The target is a YidB family protein from Rhodomicrobium; the sequence below may be one domain of it.

Target sequence: MGHSDNPAESIVKGFIQEQGGVSGLISKFEKEGLGPIVRSWVGKDEKQPISAGQIHRALGFETLQKLGAKVGLSADATAEALSELLPNTVGTLTAGGATRARWDWRY

Starting binder sequence, an 82-residue minibinder: SRQRRLARRAIELIEEIEREALIAGGEEHAEAFEEFKRQPGRVKENGLRFAAYVEREMPEVLRSERGRRAMRELERVLARLN

Folding the sequences together gives this model.
């Protein structure tokens, strides 16, 4: 078994840029009532999970098929992969991951 | 107490504003927020400086309906804090 850097995050980052960045992605998900889930991926809040079905509703078959073709996946398999990769990828793009401190000024 | 609840509400709104700014600008604003978090002091005084800074330096927050609403509510809450 070999070890290698996983390029999947780079592919997902490029996909997000094609959607108009994180804000464009959120707009697509808001149309399906899923905005709160995607907004939870920005910042230190516990990230809410998303399902492949929700991914299908927000992005549509054609978008998923085109992205999947880049890596040899069906639209269904692409939706499953995105459900696992999008939360952390959005987190990385918006704030560099988990480095942000809490707001805890004195009362 | 009411004052403690107002302070917690102000922090929630500041977190919301931070999120909107990160959505709009990504890493551009992240260090500025971390600098504010390191400031010693009380929610009211630091919150007022934060709000003024956002209005002056982060117009992209004010271009969104969520950002404008959060800023407006933050100013109302800070005005009620002692």
């Amino acid at each position: 078994m070999g070890h290698s850097d996983n390029p999947a995050e780079s592919i997902v980052k490029g996909f997000i840029q094609e959607q108009g960045g994180v804000s464009g992605l959120i707009s697509k998900f808001e149309k399906e009532g899923l905005g709160p889930i995607v907004r939870s991926w920005v910042g230190k809040d516990e990230k809410q999970p998303i399902s492949a079905g929700q991914i299908h509703r927000a992005l549509g078959f054609e978008t998923l098929q085109k992205l999947g073709a880049k890596v040899g996946l069906s639209a269904d398999a692409t939706a499953e992969a995105l459900s696992e990769l999008l939360p952390n990828t959005v987190g990385t793009l918006t704030a560099g991951g988990a480095t942000r401190a809490r707001w805890d000024w004195r009362y | 107490s009411r004052q403690r609840r107002l302070a917690r509400r102000a922090i929630e709104l500041i977190e919301e504003i931070e999120r909107e700014a990160l959505i709009a600008g990504g890493e551009e604003h992240a260090e500025a927020f971390e600098e504010f978090k390191r400031q010693p002091g009380r929610v009211k005084e630091n919150g007022l400086r934060f709000a003024a800074y956002v209005e002056r330096e982060m117009p992209e927050v004010l271009r969104s309906e969520r950002g404008r609403r959060a800023m407006r509510e933050l100013e109302r809450v800070l005005a009620r804090l002692n």

Every structure and every change in binding described here was computed by a model; none was measured in an experiment.

E27 of the binder sits at the start of helix 2, just after a glycine turn, and makes only slight contact with the target's L93, T94 and G96. What happens to binding if we go with E27P?

Prediction: It improves, plainly. P27 now packs against the target's T94 and A95. A likely reason is that compact, uncharged proline suits this small, mostly uncharged patch better than a charged glutamate does. E27P is carried forward.

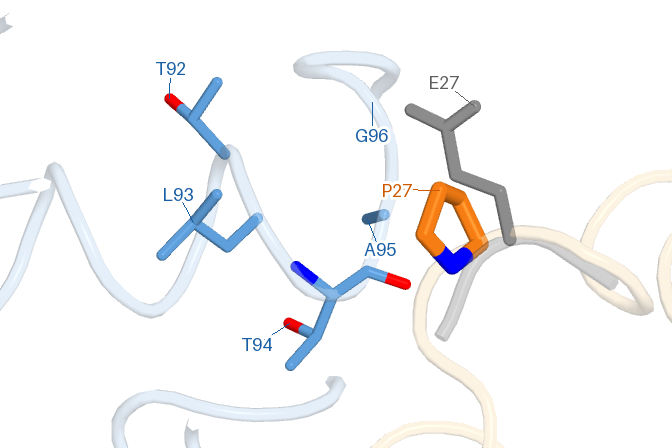
Close-up of E27P, with the old side chain gray, the new one orange and the target's T92, L93, T94, A95 and G96 blue. Dashes in these pictures mark polar contacts in a single prediction; the text counts only contacts that most of the models share.

The next candidate changes two neighbors in the loop before helix 3. G41 shares a backbone-to-backbone hydrogen bond with the target's R106, and the side chain of R42 lies against that same arginine. I'd be much obliged if you could tell me whether G41W with R42L improves the affinity of this binder for the target.

Prediction: No, affinity drops, and by a lot. The model settles on no trustworthy pose, so the new contacts can't be read. Bulky tryptophan may not fit where glycine let the backbones come close, but the edits came together and R42L may share the blame. The best design so far is unchanged.

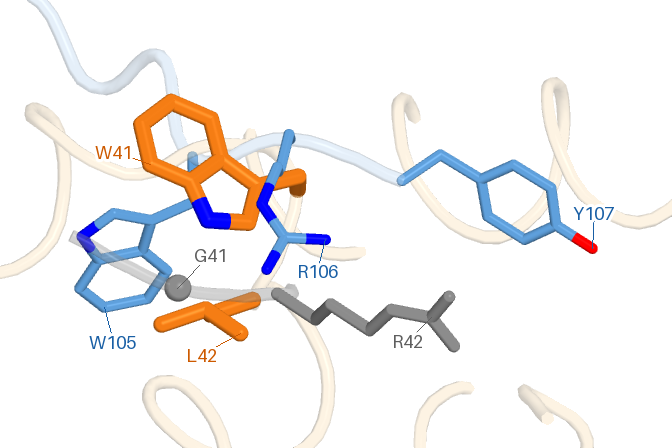
G41W and R42L laid onto the earlier design's pose, with the target's W105, R106 and Y107.

R4, near the start of helix 1, packs on the target's Y107, while F50, in helix 3, packs on the target's W103. Does the pair R4V and F50L reduce the binder's affinity for the target?

Prediction: No, it leaves it about as it is. V4 still packs on Y107, and L50 rests on the target's W105 instead of W103. Both new side chains are nonpolar, which probably lets them keep company with the target's aromatic rings. With no clear gain, neither edit is kept.

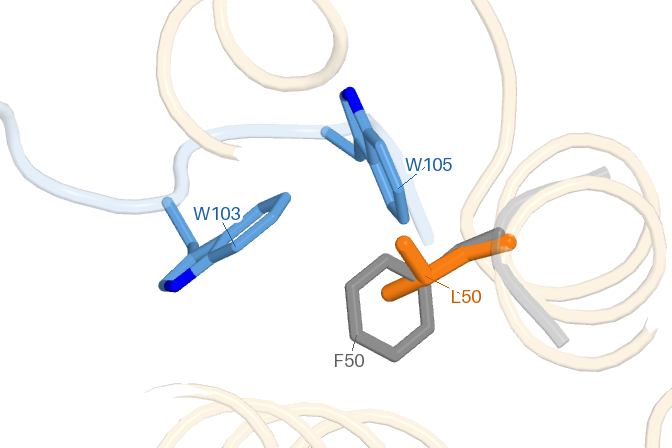
Close-up of F50L beside the target's W103 and W105.

I11, in helix 1, packs on the target's W103; L81, in the tail at the binder's far end, has no steady contact with the target. What happens to binding if we go with I11L and L81P?

Prediction: Nothing much; it's roughly unchanged. L11 reaches both W103 and W105, and P81 still touches nothing. Elsewhere, R19 loses its hydrogen bond to the backbone of the target's V42, and I23 no longer packs on the target's R39. Leucine and isoleucine are similar in size and greasiness, so a small effect is reasonable. The best design so far stays.

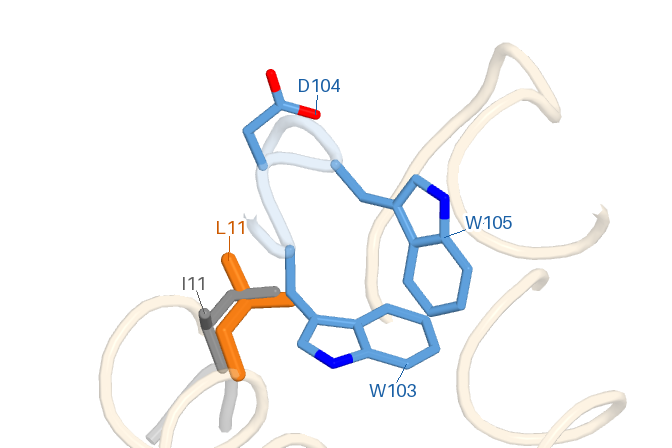
Close-up of I11L beside the target's W103, D104 and W105.

R19, in helix 1, packs on the target's R39 and V42 and hydrogen-bonds to the backbone of both. R69, in helix 5, has no steady contact with the target. I'd be much obliged if you could tell me whether R19G with R69A improves the affinity of this binder for the target.

Prediction: Yes, affinity improves, plainly. G19 only grazes the target's V42 and R100, and A69 touches nothing. Nearby, the backbone of E15 gains a hydrogen bond to the target's R100, and E18 packs on R100 too. Removing a positive side chain from beside the target's positive R39 may help, though the paired edits can't be separated. Both are carried forward.

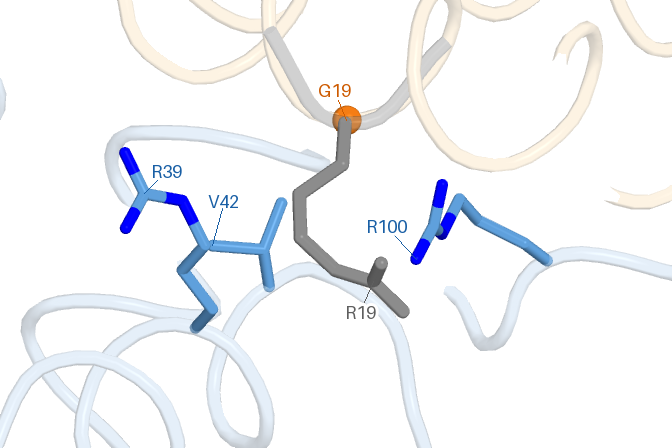
Close-up of R19G near the target's R39, V42 and R100.

Q3, at the start of helix 1, packs on the target's Y107. K37, in helix 2, packs on the target's A101 and W103 and hydrogen-bonds to the backbone of A101. Does the candidate with Q3E and K37R reduce the binder's affinity for the target?

Prediction: Yes, it reduces it, by a lot. R37 keeps all the contacts K37 had, but E3 has no steady contact. E18 stops packing on W103, I23 on V22 and P27 on T94, while R42 ends up near the like-charged R106. The loss of the Y107 contact may contribute, but the contacts don't fully explain so large a drop. Neither edit is kept.

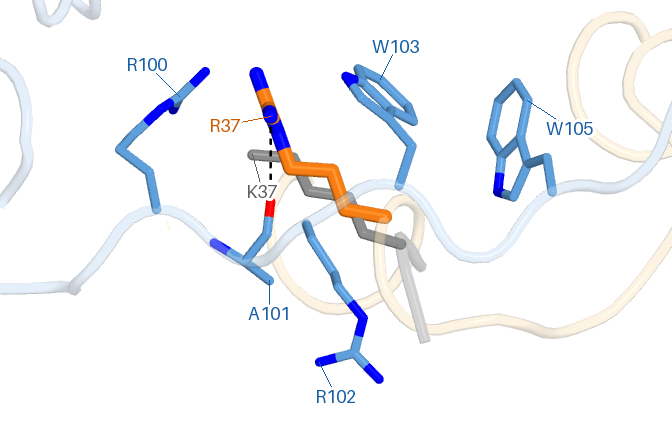
Close-up of K37R near the target's R100, A101, R102, W103 and W105.

P27 now packs on the target's T94, A95 and G96, and F33, farther along helix 2, packs on the target's W103. What happens to binding if we go with P27K and F33W?

Prediction: Binding gets far weaker. No trustworthy pose emerges, so the new contacts are unknown. Lysine brings a long, charged chain to a small, uncharged patch, and tryptophan is larger than the phenylalanine it replaces; either could be at fault. The best design so far stands.

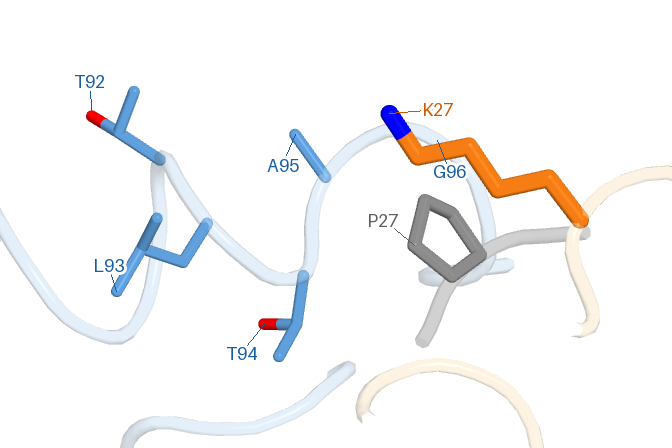
Close-up of P27K near the target's T92, L93, T94, A95 and G96.

Here F33 is edited again, this time with N46, a helix 3 residue that packs on the target's W105. F33 still packs on W103. I'd be much obliged if you could tell me whether F33M with N46L improves the affinity of this binder for the target.

Prediction: No, affinity drops sharply. Again the model offers no pose worth reading. Methionine lacks the aromatic ring that F33 sets against W103, which may matter, but N46L can't be cleared. Neither edit is adopted.

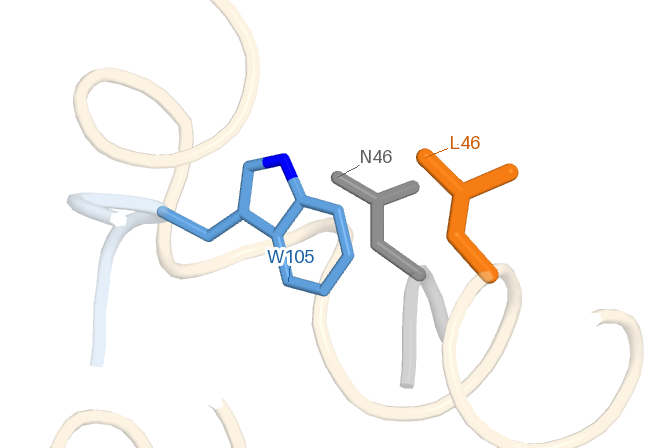
N46L laid onto the earlier design's pose, beside the target's W105.

Now F33 changes alone, from the same contact with the target's W103. Does F33P reduce the binder's affinity for the target?

Prediction: Yes, it reduces it, by a lot, and with no trustworthy pose. This time the loss belongs to one edit. Proline removes the aromatic ring and, well inside a helix, tends to disrupt it, so either effect could be responsible. F33 stays.

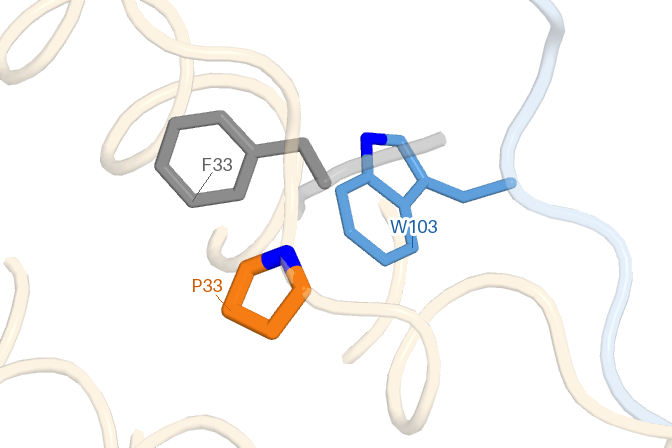
F33P laid onto the earlier design's pose, beside the target's W103.

Back in helix 1, G19 only grazes the target's V42 and R100, while L22 packs on V42, T94 and R100. What happens to binding if we go with G19W and L22Y?

Prediction: Binding gets much weaker, with no reliable pose to inspect. Two large aromatic side chains probably crowd a place where a glycine and a leucine fit, though the pair doesn't show which one does the harm. The best design so far keeps both original residues.

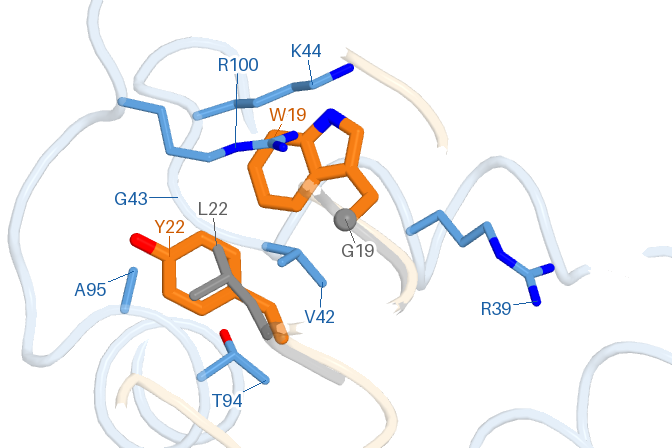
G19W and L22Y laid onto the earlier design's pose, near the target's R39, V42, G43, K44, T94, A95 and R100.

R4 packs on the target's Y107, and G26, in the turn before helix 2, lightly touches the target's L93 and T94. I'd be much obliged if you could tell me whether R4K with G26E improves the affinity of this binder for the target.

Prediction: No, affinity drops a great deal. K4 still packs on Y107, but E26 has no steady contact. Next to it, P27 no longer packs on T94 or A95; E15 also loses its backbone hydrogen bond to R100, and K37 sits near that like-charged arginine. The larger, charged E26 may disturb the turn, but the edits aren't isolated. Neither is kept.

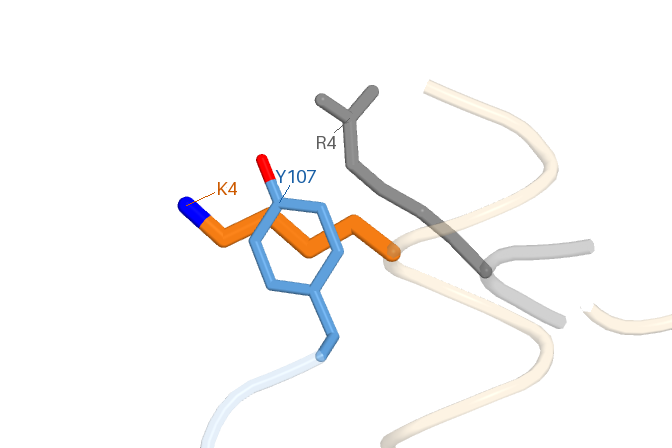
Close-up of R4K beside the target's Y107.

E12, in helix 1, and A32, in helix 2, both lack steady contact with the target. Does the candidate with E12D and A32K reduce the binder's affinity for the target?

Prediction: No, it raises it, plainly. Yet D12 and K32 touch the target no more than the old residues did. The contacts don't explain the gain, and the pair doesn't show which edit matters. Both are carried forward.

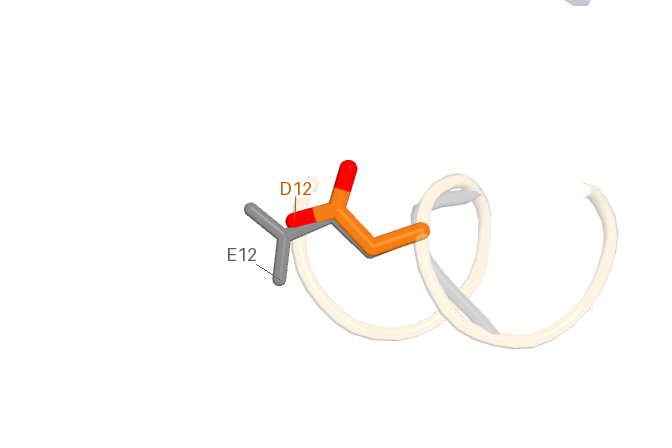
Close-up of E12D, where no target residue is close enough to be drawn.

E15, in helix 1, packs on the target's W103, and its backbone hydrogen-bonds to the target's R100. What happens to binding if we go with E15L alone?

Prediction: Binding gets far weaker, and no trustworthy pose remains. Leucine is a similar size but has no charge, so losing an acid near the positively charged R100 is a plausible cause. E15 stays.

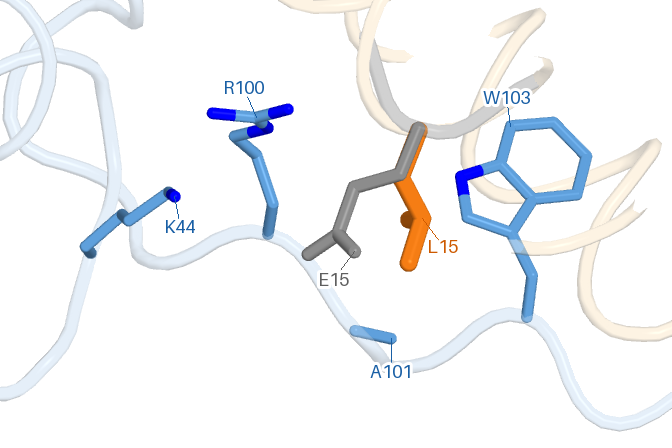
E15L laid onto the earlier design's pose, near the target's K44, R100, A101 and W103.

K37 packs on the target's A101 and W103 and hydrogen-bonds to the backbone of A101; P40, in the following loop, has no steady contact. I'd be much obliged if you could tell me whether K37S with P40R improves the affinity of this binder for the target.

Prediction: No, affinity drops, plainly. S37 still packs on W103, and its backbone hydrogen-bonds to W105, but its contacts with A101 are gone. R40 sits near the like-charged R106. E18 picks up a hydrogen bond to the backbone of A101 as E34 loses its own, and L22 leaves R100. Short serine and the extra positive charge may both cost something. Neither edit is kept.

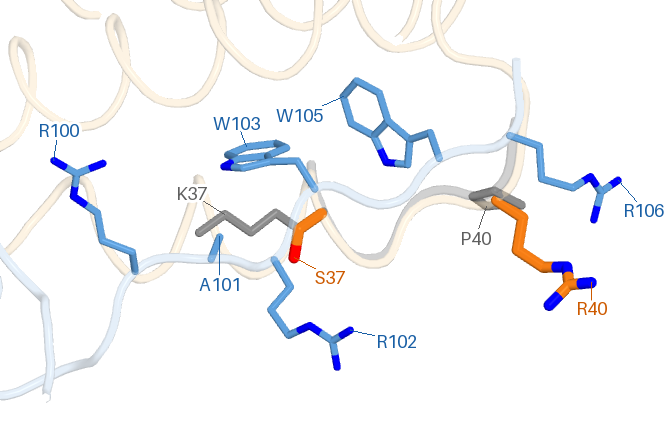
Close-up of K37S and P40R near the target's R100, A101, R102, W103, W105 and R106.

I23, near the end of helix 1, packs on the target's V22, S23, I26 and V42. Does I23L reduce the binder's affinity for the target?

Prediction: Yes, it reduces it, by a lot. L23 packs on I26, R39 and V42 but leaves V22 and S23. Q3 gains Y107, while E15 loses its backbone bond to R100 and P27 its packing on T94 and A95. Leucine is equally greasy, so its different shape is the likelier problem. I23 stays.

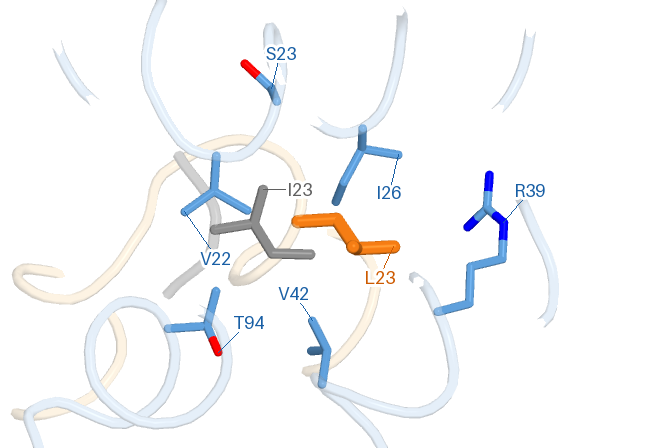
Close-up of I23L near the target's V22, S23, I26, R39, V42 and T94.

Two acids on helix 1 change together. E15 packs on the target's W103, with its backbone bonded to R100; E18 forms a salt bridge with R100, and packs on and hydrogen-bonds to W103. What happens to binding if we go with E15M and E18L?

Prediction: Binding gets far weaker, with no trustworthy pose. Leucine cannot form the salt bridge to R100, a likely part of the cost, though E15M may be just as much to blame. Both acids stay.

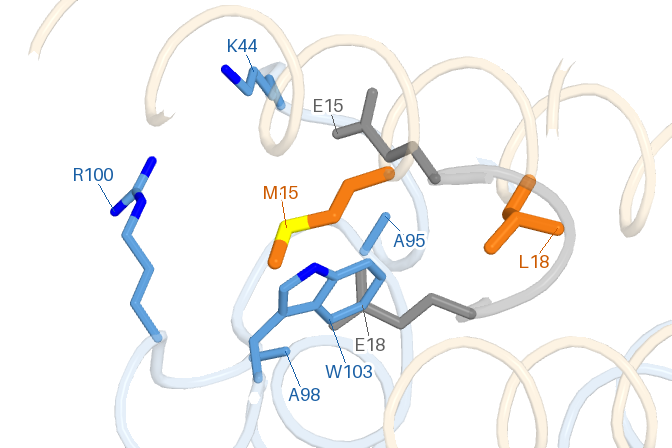
Close-up of E15M and E18L near the target's K44, A95, A98, R100 and W103.

In helix 3, N46 packs on the target's W105 and F50 on the target's W103. I'd be much obliged if you could tell me whether N46Y with F50M improves the affinity of this binder for the target.

Prediction: No, affinity drops sharply, and the model finds no reliable pose. Tyrosine is much bulkier than asparagine and may not fit against W105, but F50M could also contribute. The best design so far is unchanged.

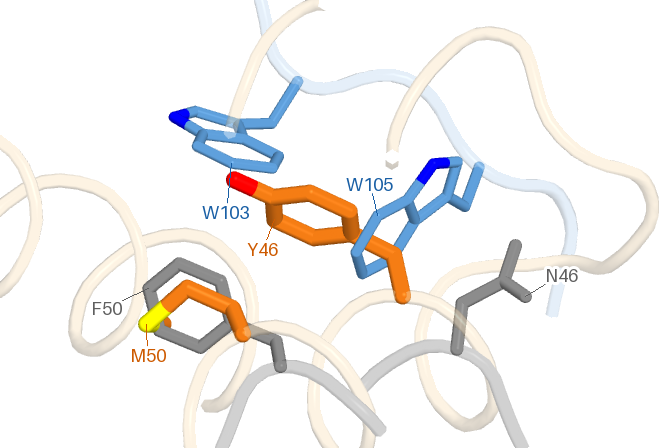
N46Y and F50M laid onto the earlier design's pose, beside the target's W103 and W105.

P27 packs on the target's T94, A95 and G96. Does P27M, made alone, reduce the binder's affinity for the target?

Prediction: Yes, it reduces it, by a lot. M27 still packs on A95 and G96 but loses T94. L22 also leaves T94, and E15 loses its backbone bond to R100, while Q3 gains Y107. Methionine is uncharged too, so proline's compact, rigid shape probably matters here. P27 stays.

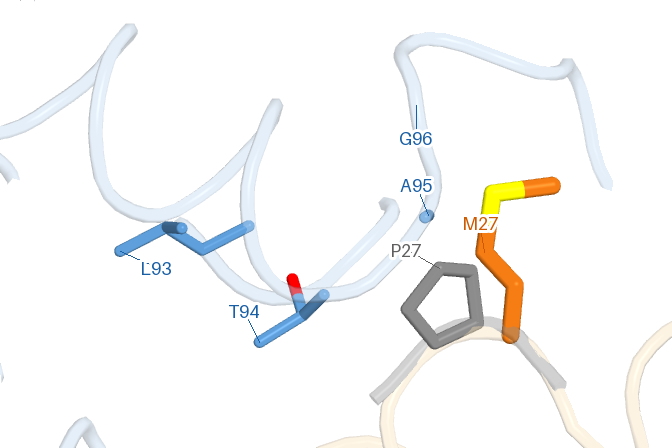
Close-up of P27M near the target's L93, T94, A95 and G96.

The overall best design therefore carries E12D, R19G, E27P, A32K and R69A, and is predicted to bind far better than the starting design.

Final binder sequence: SRQRRLARRAIDLIEEIEGEALIAGGPEHAEKFEEFKRQPGRVKENGLRFAAYVEREMPEVLRSERGRAAMRELERVLARLN

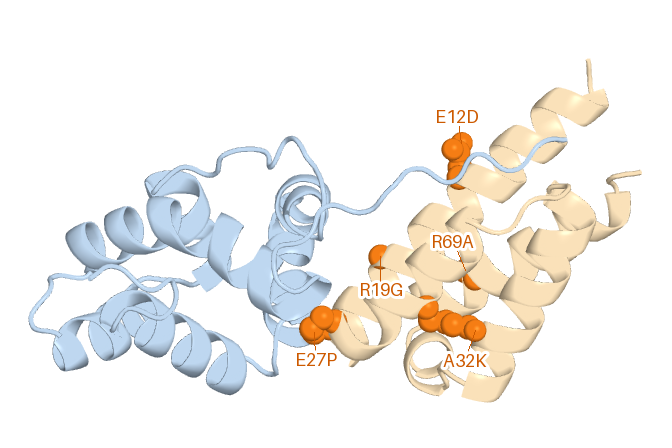
The whole final complex, target pale blue and binder pale orange, with the side chains that differ from the start as orange spheres.

What does this target want from a binder? The predictions favor a nonpolar, partly aromatic face against the target's W103 and W105, built from I11, I14, F33, F36, V43 and F50. Position 33 looks strict: proline alone fails, and methionine and tryptophan fail in pairs. Positions 11 and 50 seem to accept leucine. N46 also belongs here; leucine and tyrosine both fail there, but never alone.

Near the target's R100, the predictions favor acids at 15 and 18. The case is firmest for E15, since leucine alone fails there. K37 is best kept for its contacts with A101, although its replacements were never tested alone.

The patch formed by V22, S23, I26 and V42 favors isoleucine at 23, and even leucine is predicted to cost a lot. Beside T94, A95 and G96, proline at 27 is favored over both glutamate and methionine. A glycine at 19 is favored as well, though it arrived together with R69A.

What to avoid, according to the predictions: bulk at 19, 22 and 41, charge at 26 and 27, and extra positive charge near R106. Most of these warnings come from paired edits, so they are cautions rather than rules. The gain from E12D and A32K is a reminder that contacts alone don't explain every prediction.